Researcher: What surface does the binder cover on this target, a Y4mF family antitoxin from a Bacteroidota type II toxin-antitoxin system?

The target sequence is: MDKKALGNSIRERRKFLKITQEDLADIAEVSERTLRSIEKGEANPELDSLLKICEVLGMSIDINVIK

The starting design, a 94-residue minibinder, is: PSSEESRLFRRIFYALLNDDDAALDRNLDRLARAIARRTDDEEEAERIVEALAVSQLRRSGIPPSADFLRKLYLSRRVVVRRYRRARRARRAAQ

Computed backbone of the complex, before any changes:
């Protein structure tokens, strides 16, 4: 999964949950600019920022062995 | 919780059910401002929002999906965050 696909997954989950970027960023304690960059696939975010956003959205990050 | 607060939360609840994004956003703001007019204590604001959600969920009789519960939980958190802004704006105007 590349950054664009990851960002789109986050954006689509956020929209499904009916929360704005501004409110999500505030709740997750990340900057709104950081969240927008992540959603666009243009960020190389700190892992903490990504984990905070995913936790609020009820998403997990899984690491798998490539088959 | 006041009758105004109950009415506003009911509007939020049904805006979520009806996918009415404009009504959701409007009533999140209205509820946050209403609570900010009544209290400066954020813990009290959190208790008010929680009580509103429990009461509305019980009153509705709708068996909630996990997704709806998360939407409702996030709406509660949004109200509290917007309450902080409304409280800050009122303090700045003093």

Modeller: It covers a mostly helical patch where the target's hydrophobic F16, L17, I19 and I27 mix with basic R13 and K18 and acidic D23 and D26. The binder's helix 4 supplies most of the contacts, while its L16, D19 and D21 gather around target K18. The structures are computed, and every statement about binding is inferred from them, with nothing measured.

Researcher: Taking the start as the running best, what does R to I at position 77, in the binder's helix 4, do?

Modeller: It is predicted to be damaging. Both side chains rest against target I27, so the contacts alone do not explain the loss.

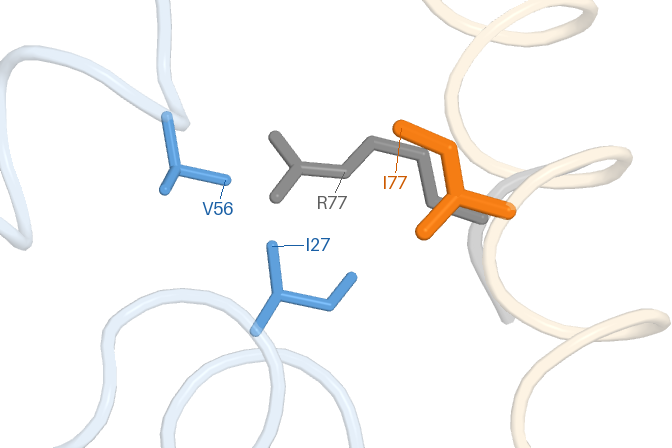
R to I at position 77 beside target I27 and V56, with the old side chain gray, the new one orange and target residues blue. Each close-up shows one of several predicted models, with close polar atoms joined by dashes; the text counts only contacts that most of the models share.

Researcher: What about R to N at position 82, further along that helix?

Modeller: That is a large predicted loss. Binder R82 forms a salt bridge with target D23, and with asparagine there the binder cannot be placed reliably. A short, neutral amide probably lacks the reach and charge to replace arginine.

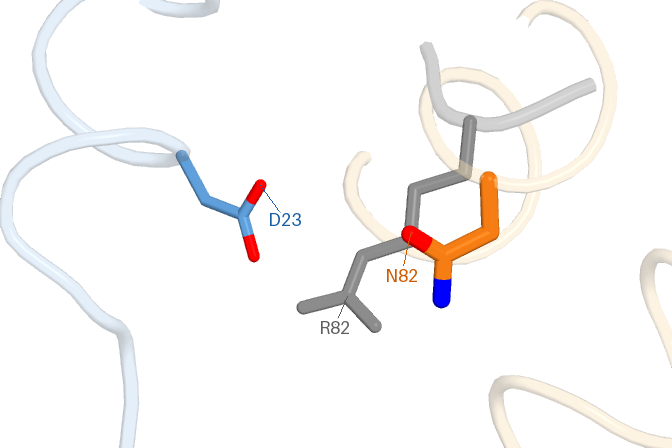
R to N at position 82, with target D23.

Researcher: And D to F at position 19, in the loop after the binder's first helix?

Modeller: This candidate is predicted to be deleterious. Binder D19 pairs its negative charge with target K18, whereas phenylalanine only grazes the lysine. The ring seems to offer too little in return for the salt bridge.

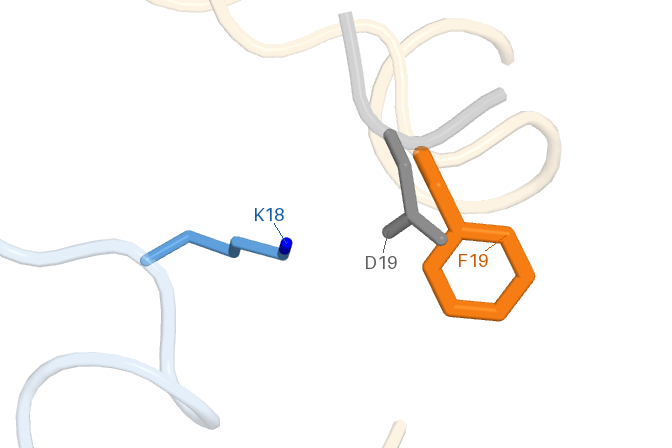
D to F at position 19, with target K18.

Researcher: Suppose helix 4 takes R to N at position 70 together with R to S at position 81.

Modeller: The pair gives a large predicted gain and becomes the running best. Binder R70 lies against target L17 and G58 and hydrogen bonds to the backbone of V56, but it also brings positive charge close to target R13. The neutral N70 only brushes R13 and L17. At position 81, serine replaces arginine's salt bridge and other contacts to target D26 with a simple hydrogen bond.

Elsewhere, binder L74 now reaches target I19 and binder R77 gains a salt bridge to target E55, while binder D67 loses its bridge to target R13. Less repulsion and less bulk may let the helix settle better, though neither edit can be credited separately.

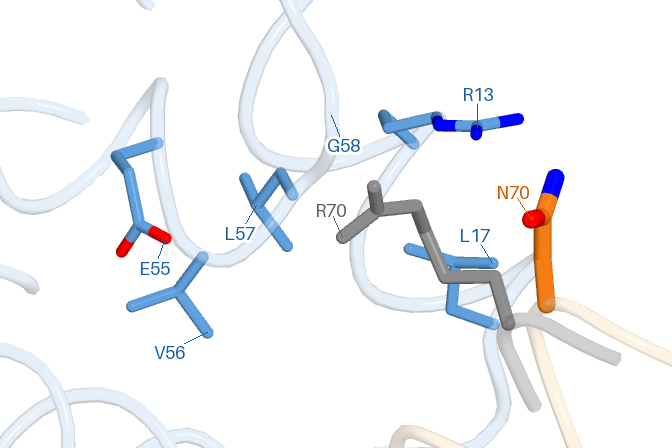
R to N at position 70, with target residues including R13, L17, V56 and G58.

Researcher: With those carried forward, how do D to Y at position 67 and R to L at position 77 fare in the same helix?

Modeller: Together they are predicted to be strongly damaging. Tyrosine keeps the contact with target F16 and leucine the one with target I27, but the salt bridge to target E55 disappears. Binder K71 also comes away from target F16 and L17. New contacts, from binder R84 to target D26 and binder R85 to target E22, apparently do not compensate. Either edit could be responsible.

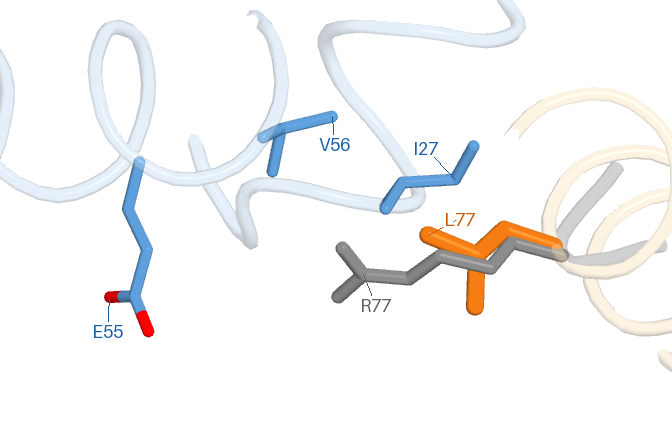
R to L at position 77, with target I27, E55 and V56.

Researcher: What happens with D to A at position 21, in helix 2?

Modeller: A large predicted loss follows. In the running best, binder D21 only skims target K18. Alanine has no consistent partner, although binder L24 now meets K18 and binder R85 meets target E22. These small changes hardly explain so large an effect. D21 does bridge to K18 in the starting design, so its charge may matter even when the contact is loose.

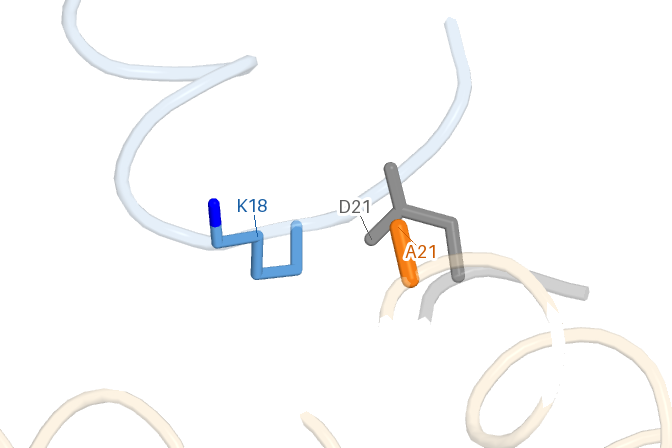
D to A at position 21, with target K18.

Researcher: How about D to I at position 67, by itself?

Modeller: It is predicted to be highly deleterious. Aspartate and isoleucine both lie against target F16, leaving the cause unclear. An aromatic neighbour does not guarantee that a hydrophobic replacement will help.

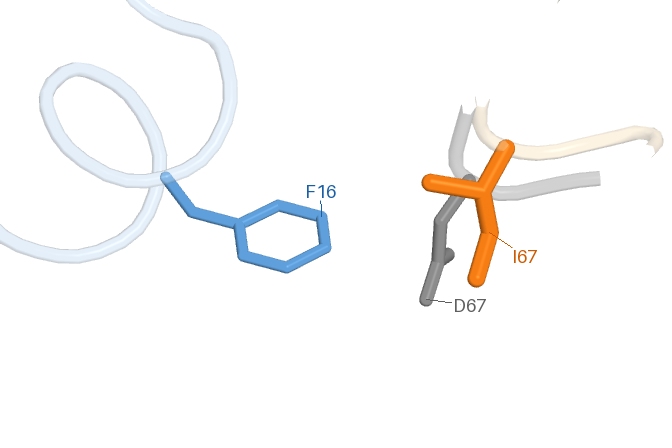
D to I at position 67, with target F16.

Researcher: And S to P at position 81?

Modeller: The predicted loss is large. Serine's hydrogen bond to target D26 is no longer possible, and the candidate has no dependable placement on the target. Proline also lacks a backbone amide hydrogen, so it may distort helix 4.

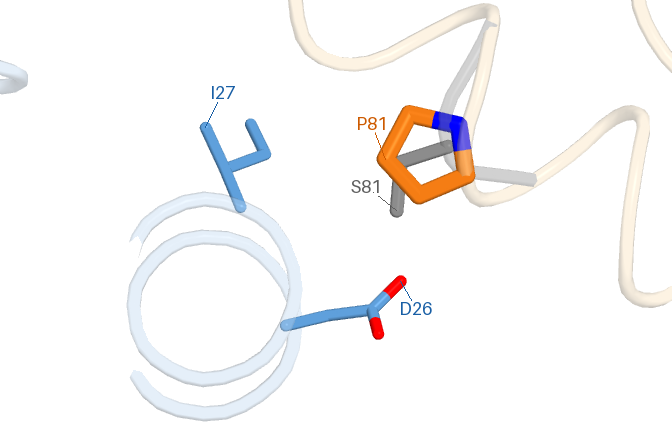
S to P at position 81, laid onto the earlier design's pose, with target D26 and I27.

Researcher: What comes of combining K to Q at position 71 with L to F at position 74, both in helix 4?

Modeller: That combination is predicted to be severely damaging. Binder K71 lies along target F16 and L17, while glutamine hydrogen bonds to the F16 backbone and touches target K18. Phenylalanine retains leucine's contacts with target L17 and I19 and adds V56. Binder R85 picks up target E22, but binder R77 loses its salt bridge to target E55. The larger ring might shift the helix, although its effect cannot be separated from glutamine's.

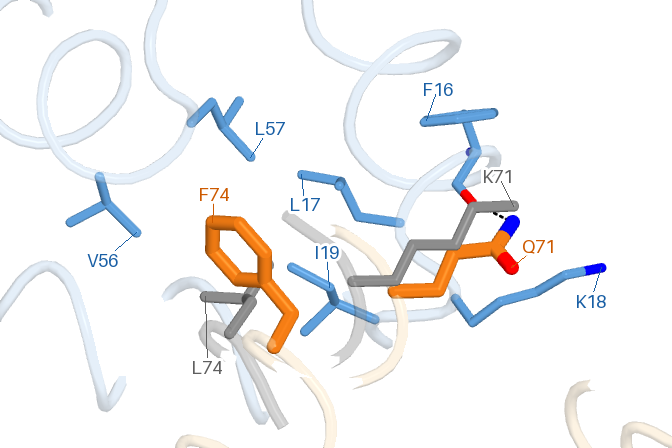
L to F at position 74 and K to Q at position 71, with target F16, L17, K18, I19 and V56.

Researcher: What does L to V at position 74 do alone?

Modeller: It is predicted to be beneficial, and this candidate becomes the running best. Valine touches the same target residues as leucine, L17 and I19, so no new partner accounts for the gain. Perhaps the smaller side chain fits this hydrophobic spot more comfortably.

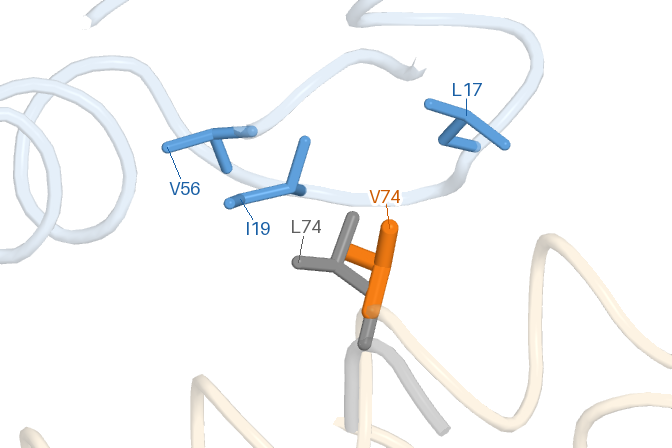
L to V at position 74, with target L17, I19 and V56.

Researcher: Keeping V74, what about R to T at position 85, toward the end of helix 4?

Modeller: That brings a large predicted loss. Binder R85 forms salt bridges with target D23 and D26, while threonine makes no lasting contact. Serving this acidic patch probably takes a long, positively charged side chain.

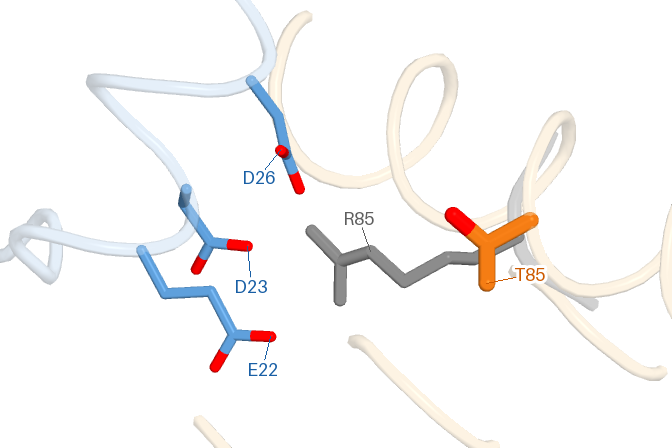
R to T at position 85, with target E22, D23 and D26.

Researcher: Back in the binder's loop, how does D to A at position 19 fare?

Modeller: Alanine is predicted to be damaging. The salt bridge to target K18 gives way to a glancing contact. Since small alanine and bulky phenylalanine both fall short, missing charge is a likelier cause than size.

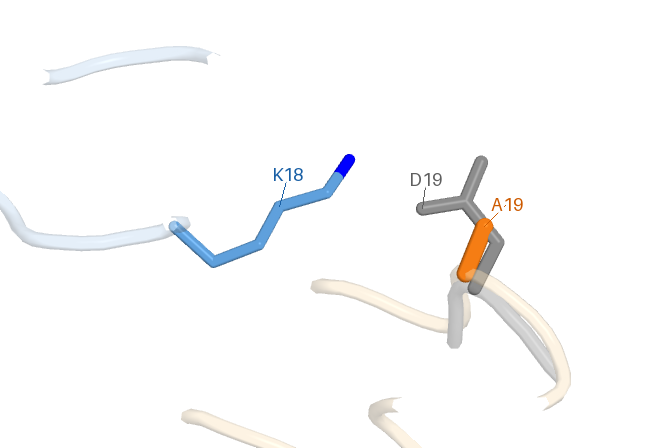
D to A at position 19, with target K18.

Researcher: And R to W at position 77?

Modeller: This edit is predicted to be strongly deleterious. Tryptophan keeps target I27 and spreads onto K52 and V56, but gives up the salt bridge to target E55. Binder L16 also loses touch with target K18. Arginine seems suited here because its hydrocarbon stem can lie on I27 while its charged tip reaches the acid.

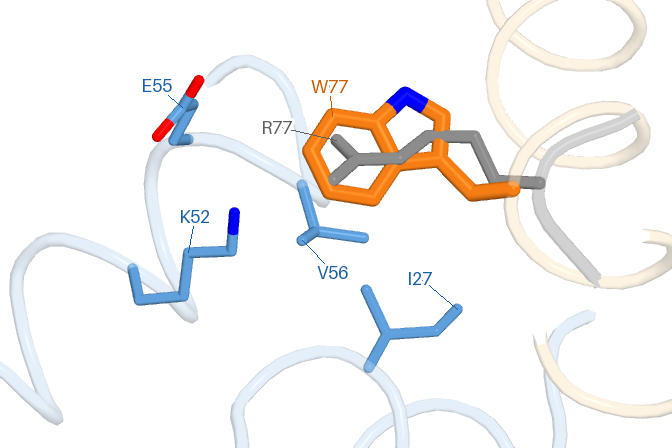
R to W at position 77, with target I27, K52, E55 and V56.

Researcher: How does R to N at position 82 behave in the current running best?

Modeller: Again it is a large predicted loss. Without the arginine that pairs with target D23, no trustworthy arrangement of the complex emerges. The same result in both backgrounds suggests that this salt bridge is an anchor.

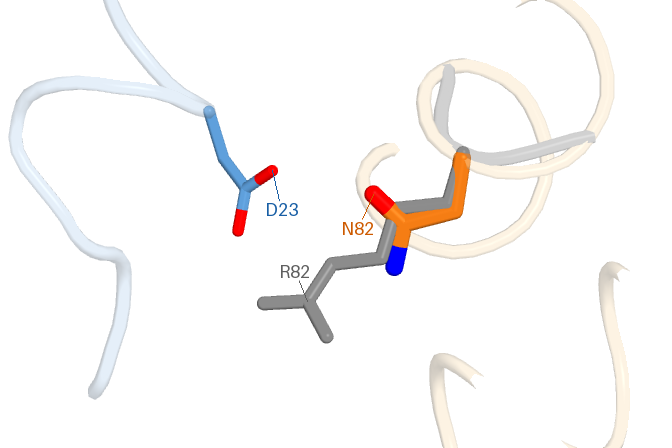
R to N at position 82, laid onto the earlier design's pose, with target D23.

Researcher: What about K to V at position 71?

Modeller: Valine is predicted to be deleterious here. It stays against target L17 but exchanges F16 for K18, and the salt bridge between binder D21 and target K18, present in the running best, is lost. Lysine's long chain may span F16 and L17 in a way that valine cannot.

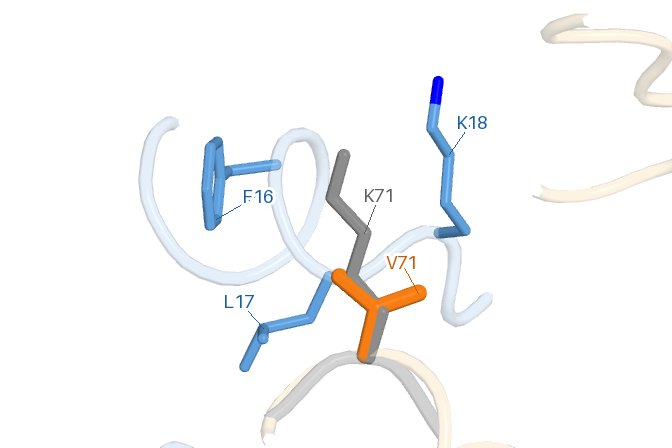
K to V at position 71, with target F16, L17 and K18.

Researcher: What follows from S to L at position 81?

Modeller: The candidate suffers a large predicted loss. In the running best, serine hydrogen bonds to target D26 and nestles against I27, whereas with leucine the binder's position is uncertain. Leucine's side chain cannot make that bond, and probably puts unwelcome nonpolar bulk beside the acid.

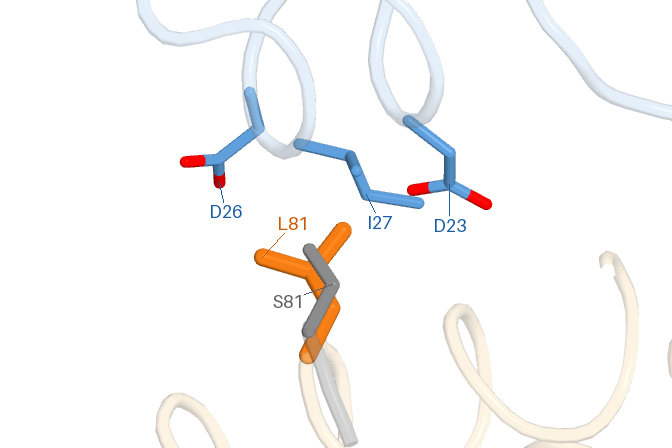
S to L at position 81, with target D23, D26 and I27.

Researcher: Take D to L at position 21, in helix 2, along with V to K at position 78, in helix 4.

Modeller: They are predicted to be very damaging together. Binder D21 bridges to target K18 and binder V78 sits against target I19 and D23, but after the edits no reliable complex is predicted. Removing the acid could hurt, as could putting a charge against hydrophobic I19, and this candidate cannot distinguish the two.

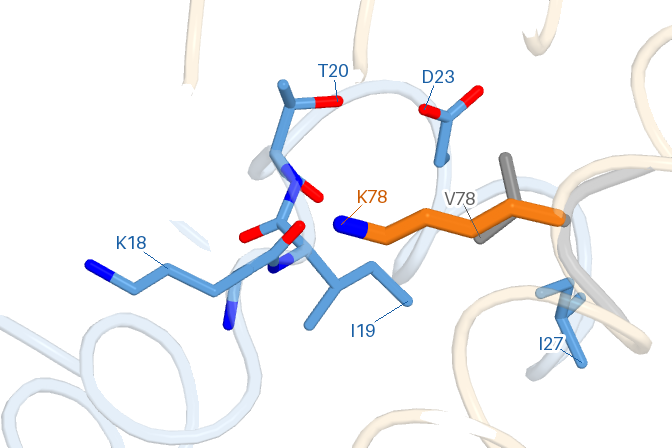
V to K at position 78, laid onto the earlier design's pose, with target residues including I19, D23 and I27.

Researcher: And D to L at position 19?

Modeller: It gives a predicted loss. Leucine makes only faint contact with target K18, where aspartate forms a salt bridge. That matches phenylalanine and alanine, again pointing to the charge.

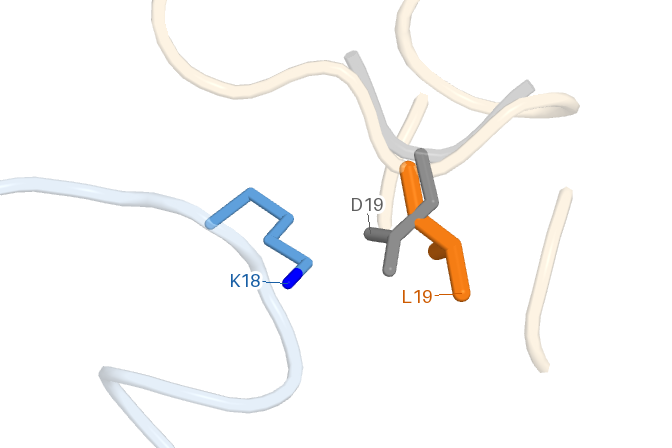
D to L at position 19, with target K18.

Researcher: Which design comes out best overall?

Modeller: The one with R to N at position 70, L to V at position 74 and R to S at position 81. It represents a large predicted gain over the start, and its interface is modelled with confidence.

Its sequence is: PSSEESRLFRRIFYALLNDDDAALDRNLDRLARAIARRTDDEEEAERIVEALAVSQLRRSGIPPSADFLNKLYVSRRVVVSRYRRARRARRAAQ

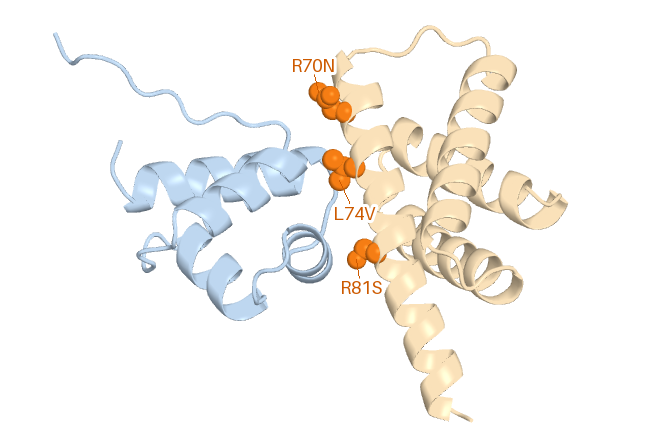
The whole final complex, with the target pale blue, the binder pale orange and the side chains that differ from the start as orange spheres.

Researcher: So what does this target want from a binder?

Modeller: The predictions favor a helix with compact hydrophobic residues at the centre and matched charges around them. Binder V74 and V78 cover the target's L17 and I19, while the long K71 lies across target F16 and L17. Arginines at binder positions 77, 82 and 85 meet the target's acidic E55, D23 and D26. Aspartates at binder positions 19 and 21 hold target K18, with binder L16 and L24 alongside. A neutral N70 near target R13 and a small, polar S81 beside target D26 are favored as a pair, and binder D67 is preferred next to target F16 for reasons that remain unclear.

The predictions argue against trading those charged residues for neutral ones, even when the replacement touches more of the target, and against proline or leucine at position 81. Phenylalanine at 74 and lysine at 78 also look unpromising, although that evidence comes only from combined edits.